Sequence changes in a minibinder against 7,8-dihydroneopterin aldolase

The target is 7,8-dihydroneopterin aldolase from a candidate division Zixibacteria bacterium.

Target sequence: MADKIKVSNMVFYAYHGTSSAERKTGNRFEVDVEVQADLSKAAKSDKLADTISYTRIYHMTNELFSFKKYNLIEKVGYLLADKIMEEFSPEKVTIRIRKKIPPIPGNLDHVEIEIEKP

Starting binder sequence: SQKKLLKAYAAAMEELKKIDWDEEDFDPEERAAYDQALAGYRRFMDALEANGNFSDDIEKLNLDEEEFELLQEFYAALQRAIALLKAHEAQQ

The two are predicted to dock like this:
């Protein structure tokens, strides 16, 4: 059984998408990041350096939603997962990205992808 | 003041997101300016993290002298990138 850090429901207004409407008006995105890693070293030392920084995860995610534009949220998810794997070498990372669907009331609330690495 | 700069930074970030730019279309000057802005963002975020200084509302941060100087440098780079990207969009 492995410990986890969860950064839940990071909210961004961003302009990812394939259509001109999405790229001009934008969408609300909600992101969850789960990192599976052994937290016992940090629990013993009580030092920030011995854990995985959730604020670093937030800033890495914010970078992709503020400084980058992609057609597909699948691309955003894979890039974020790859960056987290590269930066922290966790046992596993799970990314969920929800794109809220505002133009058609009552049809659906959002589209969600879930990406797991390895 | 610090509060004015944080507010200006937040507004500039929203402006960057709204410009219809595509990295694949950047000329060398746009690429250089954009990369400098992104590097400035990373340096500022690294400083905030090192000091344990975090808020989901950037305007509520309380910056030390080094963080404030880094934000000033980042903001200047961000404004240069925005100016170039807005000029590019106007040619579309």
């Amino acid at each position: 059984m492995a410990d986890k850090i969860k950064v839940s429901n990071m909210v961004f207004y961003a302009y990812h998408g394939t259509s001109s409407a999405e790229r001009k008006t934008g969408n609300r995105f909600e992101v969850d990041v789960e990192v599976q890693a052994d937290l016992s070293k940090a629990a013993k030392s009580d030092k920030l350096a011995d854990t995985i920084s959730y604020t670093r995860i937030y800033h890495m995610t914010n970078e992709l939603f503020s400084f980058k534009k992609y057609n597909l949220i699948e691309k955003v998810g894979y890039l974020l997962a790859d960056k987290i794997m590269e930066e922290f070498s966790p046992e596993k990372v799970t990314i969920r990205i929800r794109k809220k669907i505002p133009p058609i009331p009552g049809n659906l609330d959002h589209v969600e992808i879930e990406i797991e690495k390895p | 003041s610090q509060k004015k700069l944080l507010k200006a930074y937040a507004a500039a970030m929203e402006e960057l997101k709204k410009i219809d730019w595509d990295e694949e279309d950047f000329d060398p000057e746009e690429r250089a300016a954009y990369d400098q802005a992104l590097a400035g963002y990373r340096r500022f975020m690294d400083a905030l993290e090192a000091n344990g200084n975090f808020s989901d509302d950037i305007e509520k941060l309380n910056l030390d002298e080094e963080e404030f100087e880094l934000l000033q440098e980042f903001y200047a780079a961000l404004q240069r990138a925005i100016a170039l990207l807005k000029a590019h969009e106007a040619q579309q």

All structures and binding outcomes here are computed predictions, with no measurements behind them.

1. Carrying I19F, the predicted complex appears less stable than that of the template, meaning the best design so far, here the starting binder. Both residues at this binder loop position hydrogen bond to target K69 through the backbone, and binder M13 gains a contact with target S66. These contacts do not explain the decline.

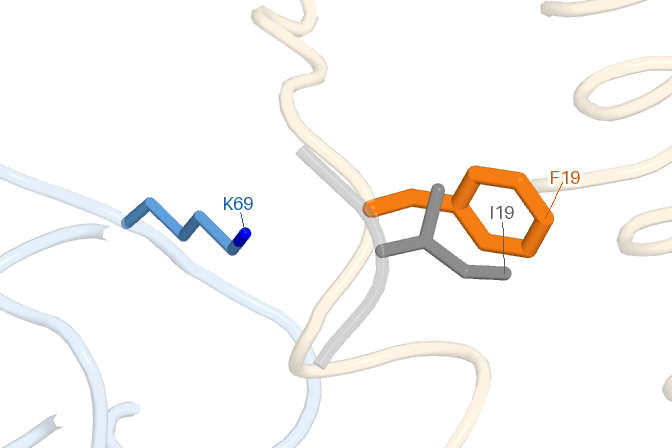
I19F beside target K69, with the old side chain in gray, the new one in orange and the target in blue. Here and below, any dashes link polar atoms that lie close in one sampled model; the text counts only contacts that most of the models share.

2. For F74Y, the prediction is better binding. In helix 3 of the binder, tyrosine rests against target F67 as phenylalanine does, and binder M13 now reaches target S66. The added hydroxyl shows no hydrogen bond to the target, so the benefit may come from adjusted packing. This candidate becomes the template.

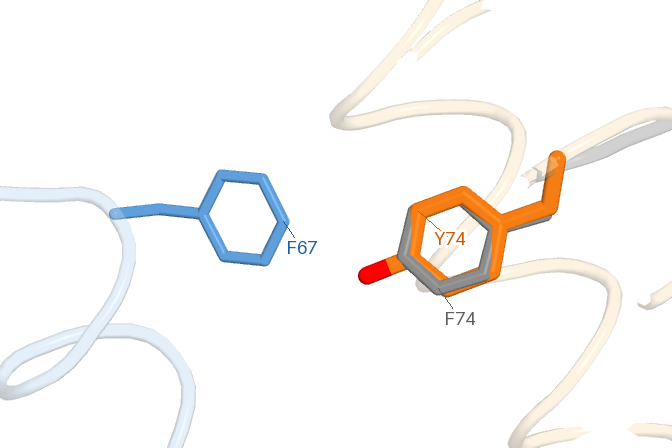
F74Y beside target F67.

3. The loop change W21P in the binder is predicted to weaken binding greatly. Tryptophan lies across target F67, K68 and K69, whereas the proline candidate cannot be placed reliably on the target. Losing the broad indole surface is a plausible cause, and proline may also distort the loop. W21 is retained.

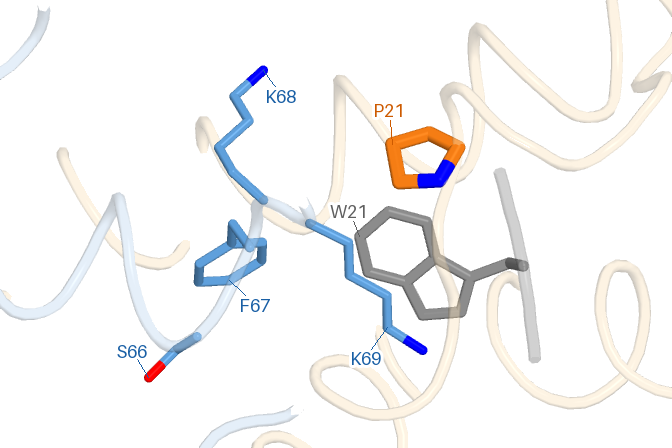
W21P, superimposed on the earlier design's pose, with target S66, F67, K68 and K69.

4. Owing to F54Y, the modelled complex weakens. Phenylalanine in this binder loop touches target T55, Y58 and H59. Tyrosine keeps only T55, to which it also hydrogen bonds, and binder E49 gains a contact with the same threonine. The new bond seems a poor exchange for packing against the two target rings, and F54 stays.

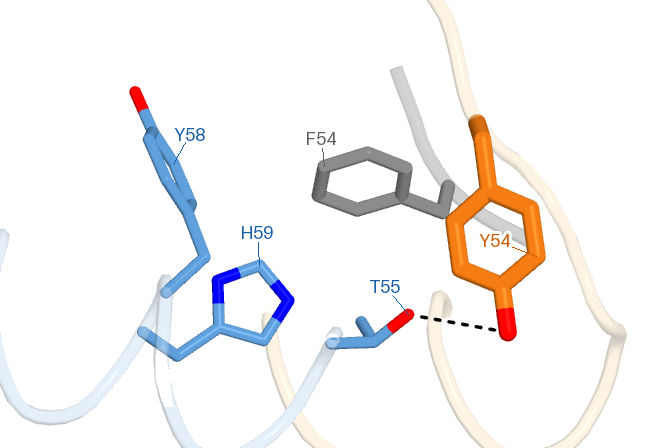
F54Y with target T55, Y58 and H59.

5. Y74L, when placed in the template, leaves predicted binding about where it was. The shorter side chain in helix 3 loses steady contact with target F67, but binder L78 now meets that ring and may compensate. An aromatic residue at position 74 therefore seems dispensable. With no clear gain, the template keeps Y74.

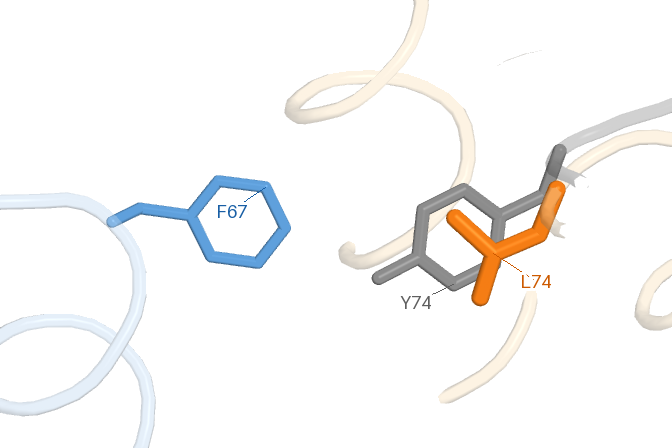
Y74L near target F67.

6. Carrying L38M, D56S and Y74W, the computed complex appears far less stable than that of the template. Binder positions 38 in helix 2 and 74 in helix 3 still touch target F67, and the former also keeps target E63. In the loop, serine gives up the contact of binder D56 with target Y58, while binder E23 adds packing against target K68. The effects cannot be separated here, and none of the changes is kept.

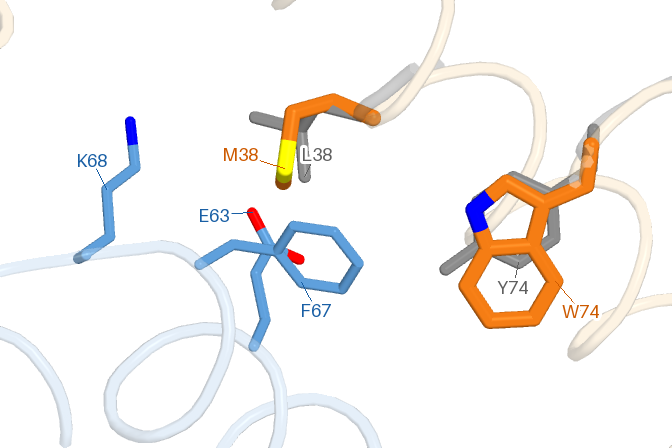
L38M and Y74W with target E63, F67 and K68.

7. For K18E, R42E and D56E together, much worse binding is expected. In helix 2, the salt bridge from binder R42 to target E63 gives way to two neighbouring negative charges, and the bridge from binder D46 to target R56 also disappears. Binder E18 still touches target Y15, but binder E56 loses target Y58. Repulsion probably contributes, although it is not isolated. The template is unchanged.

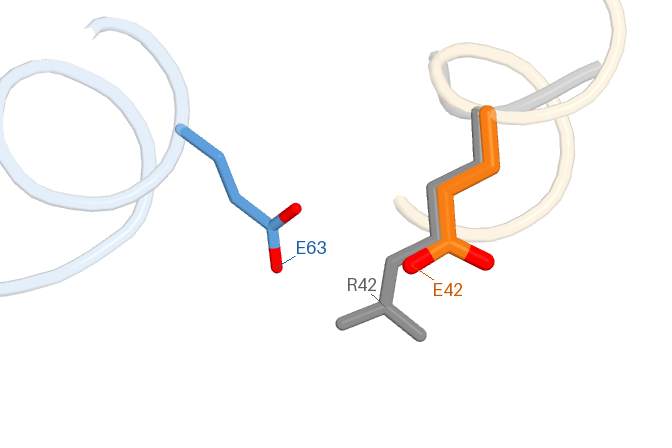
R42E beside target E63.

8. The combined changes D20N, W21Y and L38F in the binder weaken predicted binding. In the loop, D20 only grazes target R23 and K69, and asparagine has no steady partner. Binder Y21 keeps target K69 but loses F67 and K68, while binder F38 adds K68 to its existing contacts. Among other shifts, binder K17 loses its hydrogen bond to the backbone of target Y13. Reduced coverage by the loop may outweigh the added packing, and all three changes are dropped.

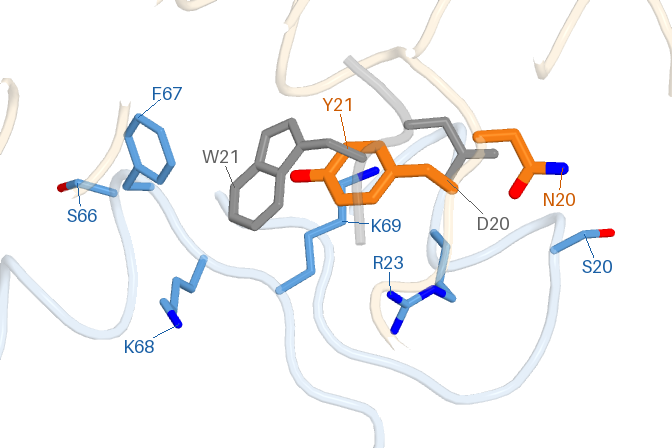
W21Y and D20N with target R23, F67, K68, K69 and nearby residues.

9. Owing to R42Y, the predicted complex weakens. Tyrosine in helix 2 lies against target R56 and E63 and avoids the like charge of target K83, but it replaces the salt bridge to E63 with a hydrogen bond. Binder Y41, E49 and F54 each lose a contact as well. A positive charge seems the better partner for this glutamate, and R42 remains.

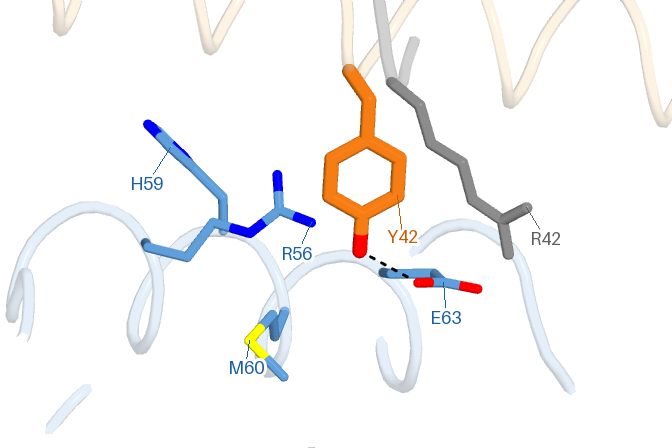
R42Y with target R56, H59, M60 and E63.

10. E23Y, when placed in the template, shifts predicted binding unfavorably. Glutamate in this binder loop forms a salt bridge with target K68, whereas tyrosine finds no lasting contact. Loss of the charge pair is the likely cause, and the change is discarded.

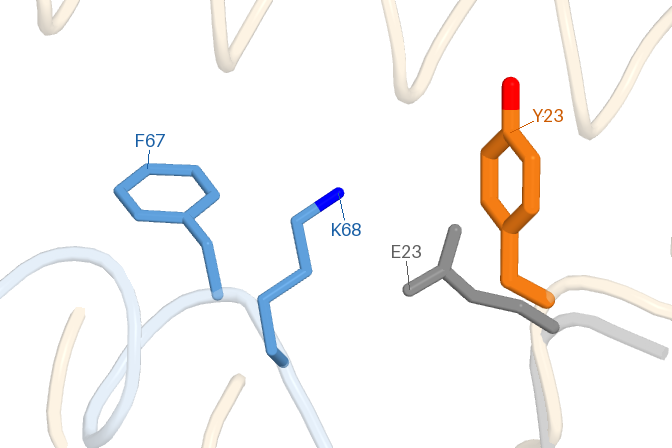
E23Y near target F67 and K68.

11. Carrying D56P, the modelled complex appears more stable than that of the template. Both aspartate and proline in this binder loop sit against target Y58, so the contacts alone do not explain the gain. Proline may offer the aromatic ring a better nonpolar surface, or restrict the loop to a suitable shape. D56P joins F74Y in the template.

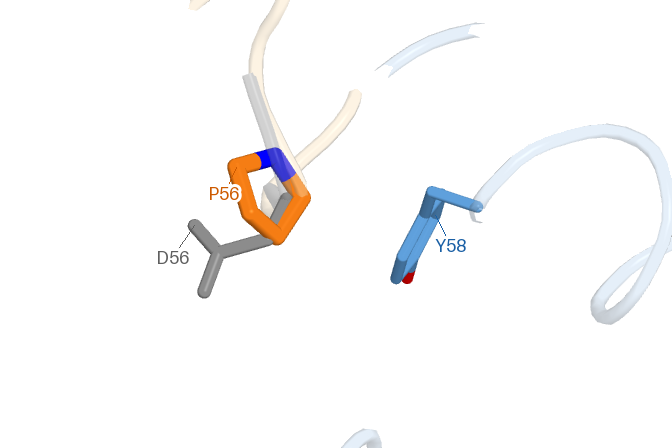
D56P beside target Y58.

12. For M13Y, the prediction is worse binding. Methionine in helix 1 of the binder touches target S66 and F67. Tyrosine keeps S66 and forms hydrogen bonds to target N62 and S66, but leaves F67. As in candidate 4, new polar bonds apparently fail to repay lost packing against an aromatic ring. M13 is kept.

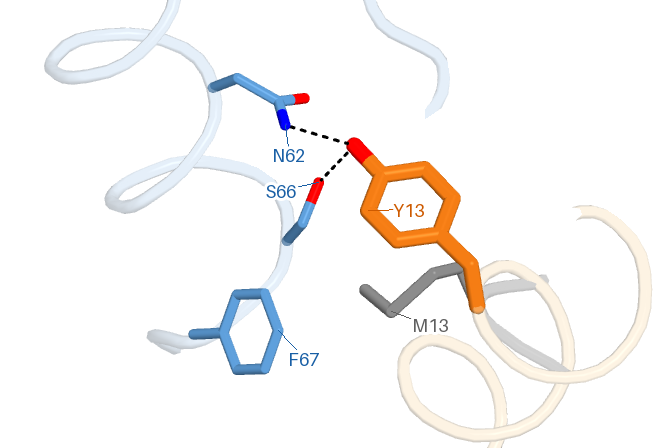
M13Y with target N62, S66 and F67.

13. The loop change F54M in the binder is predicted to weaken binding. Methionine preserves the contacts with target T55 and Y58 but not H59. Both replacements at position 54 lose this histidine, which suggests that phenylalanine is valuable because it spans the whole patch. The template retains F54.

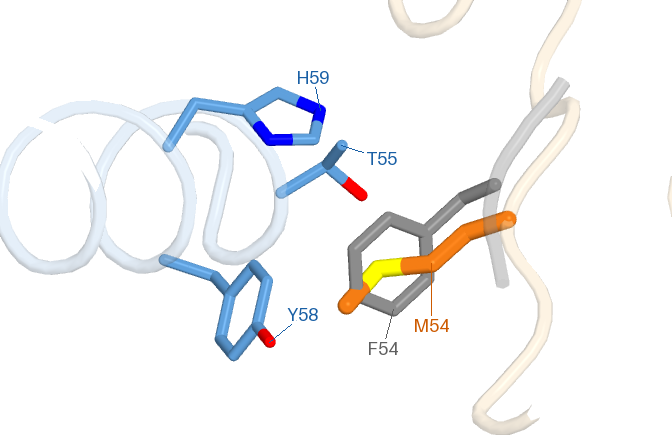
F54M with target T55, Y58 and H59.

14. Owing to L38M alone, the computed complex weakens sharply. Methionine in helix 2 touches target E63 and F67 just as leucine does, and binder R42 is no longer close to target K83, so the contacts offer no clear explanation. The branched shape of leucine may fit better than a longer, flexible chain. The change is rejected, and it may also account for much of the decline in candidate 6.

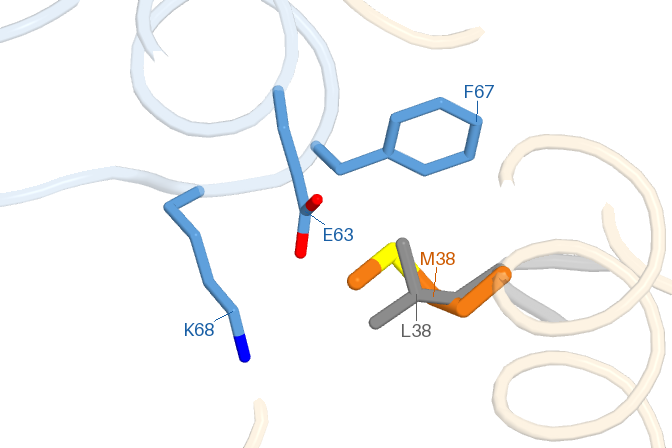
L38M with target E63, F67 and K68.

15. Y34L, when introduced into the template, shifts expected binding unfavorably. Tyrosine in helix 2 both rests against target F67 and hydrogen bonds to its backbone. Leucine, shorter and without a hydroxyl, only brushes that residue. The loss probably reflects both roles, and Y34 stays.

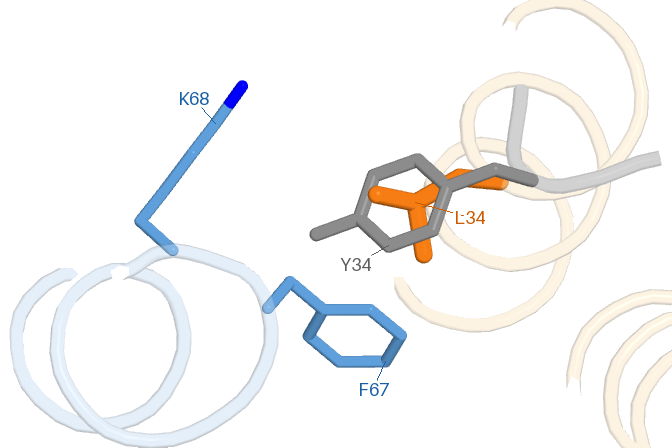
Y34L near target F67 and K68.

16. Carrying L38Y, the predicted complex appears far less stable than that of the template. Tyrosine keeps target E63 and F67 and adds a hydrogen bond to E63, and binder D20 gains a salt bridge to target R23. However, binder Y41 loses its hydrogen bonds to target N62 and the H59 backbone, and binder R42 lies near the like charge of target R56 instead of K83. The larger ring may disturb the seating of helix 2. L38 is retained.

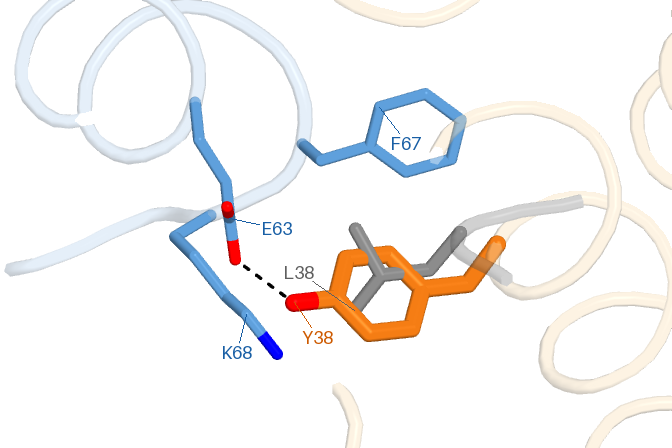
L38Y with target E63, F67 and K68.

17. For E23M, Y34M and L38D together, much worse binding is predicted, and no reliable bound arrangement emerges. The changes remove the binder side chains that pair with target K68, bond to the backbone of target F67 and cover its ring. Aspartate would also put a negative charge near target E63. Any of these could contribute, and the template stands.

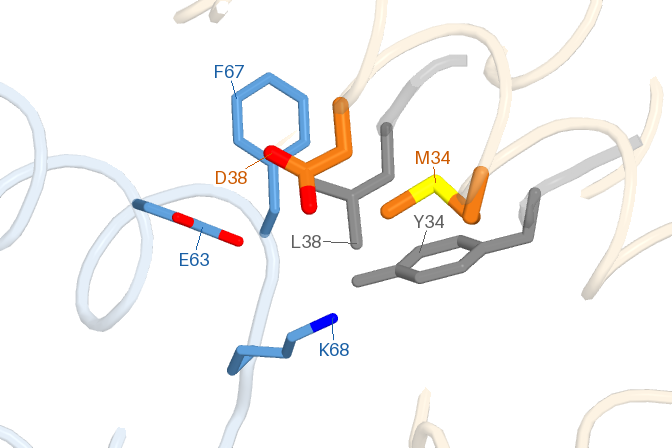
L38D and Y34M with target E63, F67 and K68.

18. The combined changes K17Q, W21Y and Q91R in the binder weaken modelled binding. Glutamine in helix 1 loses the hydrogen bond to the backbone of target Y13 but keeps lysine's other contacts. Binder Y21 again loses target F67 and K68, although binder Y34 picks up K68. Position 91 in helix 3 has no steady partner before or after. The losses echo candidate 8, but neither candidate isolates a cause, and nothing is carried forward.

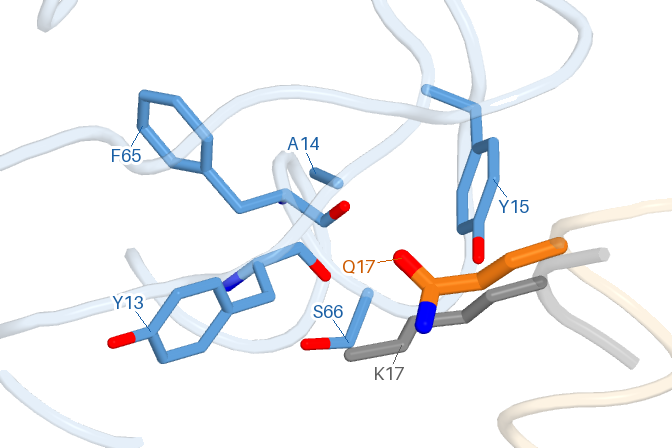
K17Q with target Y13, A14, Y15, F65 and S66.

19. Owing to K18R, D20M and M45V, the predicted complex strengthens. Binder R18 in helix 1 keeps target Y15, and binder V45 in helix 2 keeps target H59. In the loop, M20 lies against target R23 and K24, where aspartate makes only glancing contact with the target, and binder E49 gains a hydrogen bond to target T55. Methionine may suit the long aliphatic stems of these basic residues, but no single change can be credited. All three enter the template.

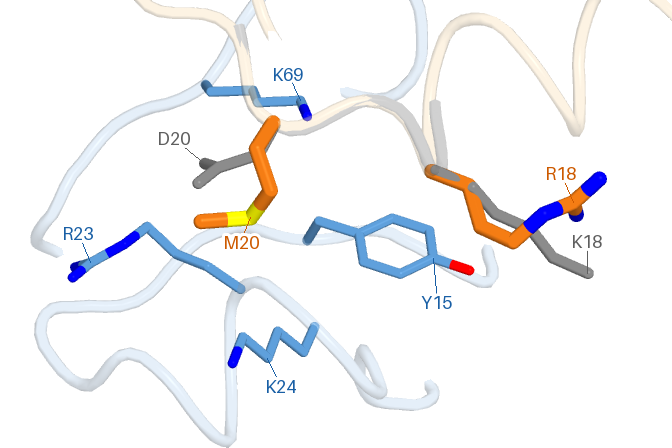
D20M and K18R with target Y15, R23, K24 and K69.

The best design overall is candidate 19, which carries K18R, D20M, M45V, D56P and F74Y. It is predicted to bind far better than the starting binder, and its interface is modelled with confidence.

Final binder sequence: SQKKLLKAYAAAMEELKRIMWDEEDFDPEERAAYDQALAGYRRFVDALEANGNFSPDIEKLNLDEEEFELLQEYYAALQRAIALLKAHEAQQ

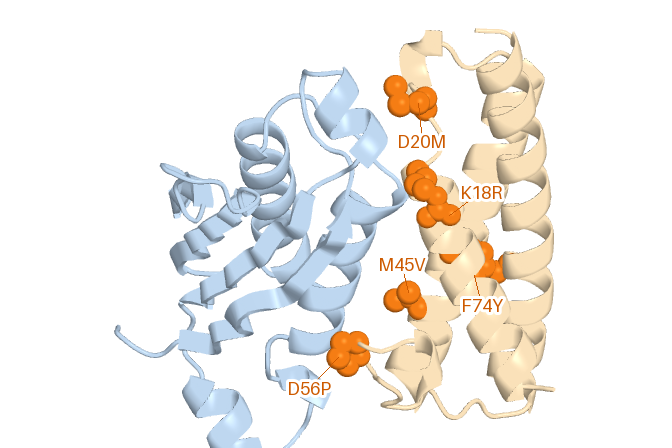
The whole final complex, with the target in pale blue, the binder in pale orange and side chains that differ from the start as orange spheres.

The predictions favor a binder that surrounds target F67 with nonpolar and aromatic side chains, here M13, L16, W21, Y34, L38, Y41 and Y74. Tryptophan at 21 and leucine at 38 appear especially important, while position 74 accepts tyrosine or leucine. At a second patch around target Y58 and H59, the preferred binder residues are phenylalanine at 54 and proline at 56. Binder R18, M20 and V45 are favored as a group.

Around this packing, the preferred models keep salt bridges from binder E23, R42 and D46 to target K68, E63 and R56, respectively, and hydrogen bonds from binder K17, Y34 and Y41 to the target backbone. The predictions argue against removing or reversing the paired charges, shrinking the aromatic residues at 21 and 34, replacing L38 with a longer or bulkier side chain, and trading established packing for new hydrogen bonds at 13 or 54.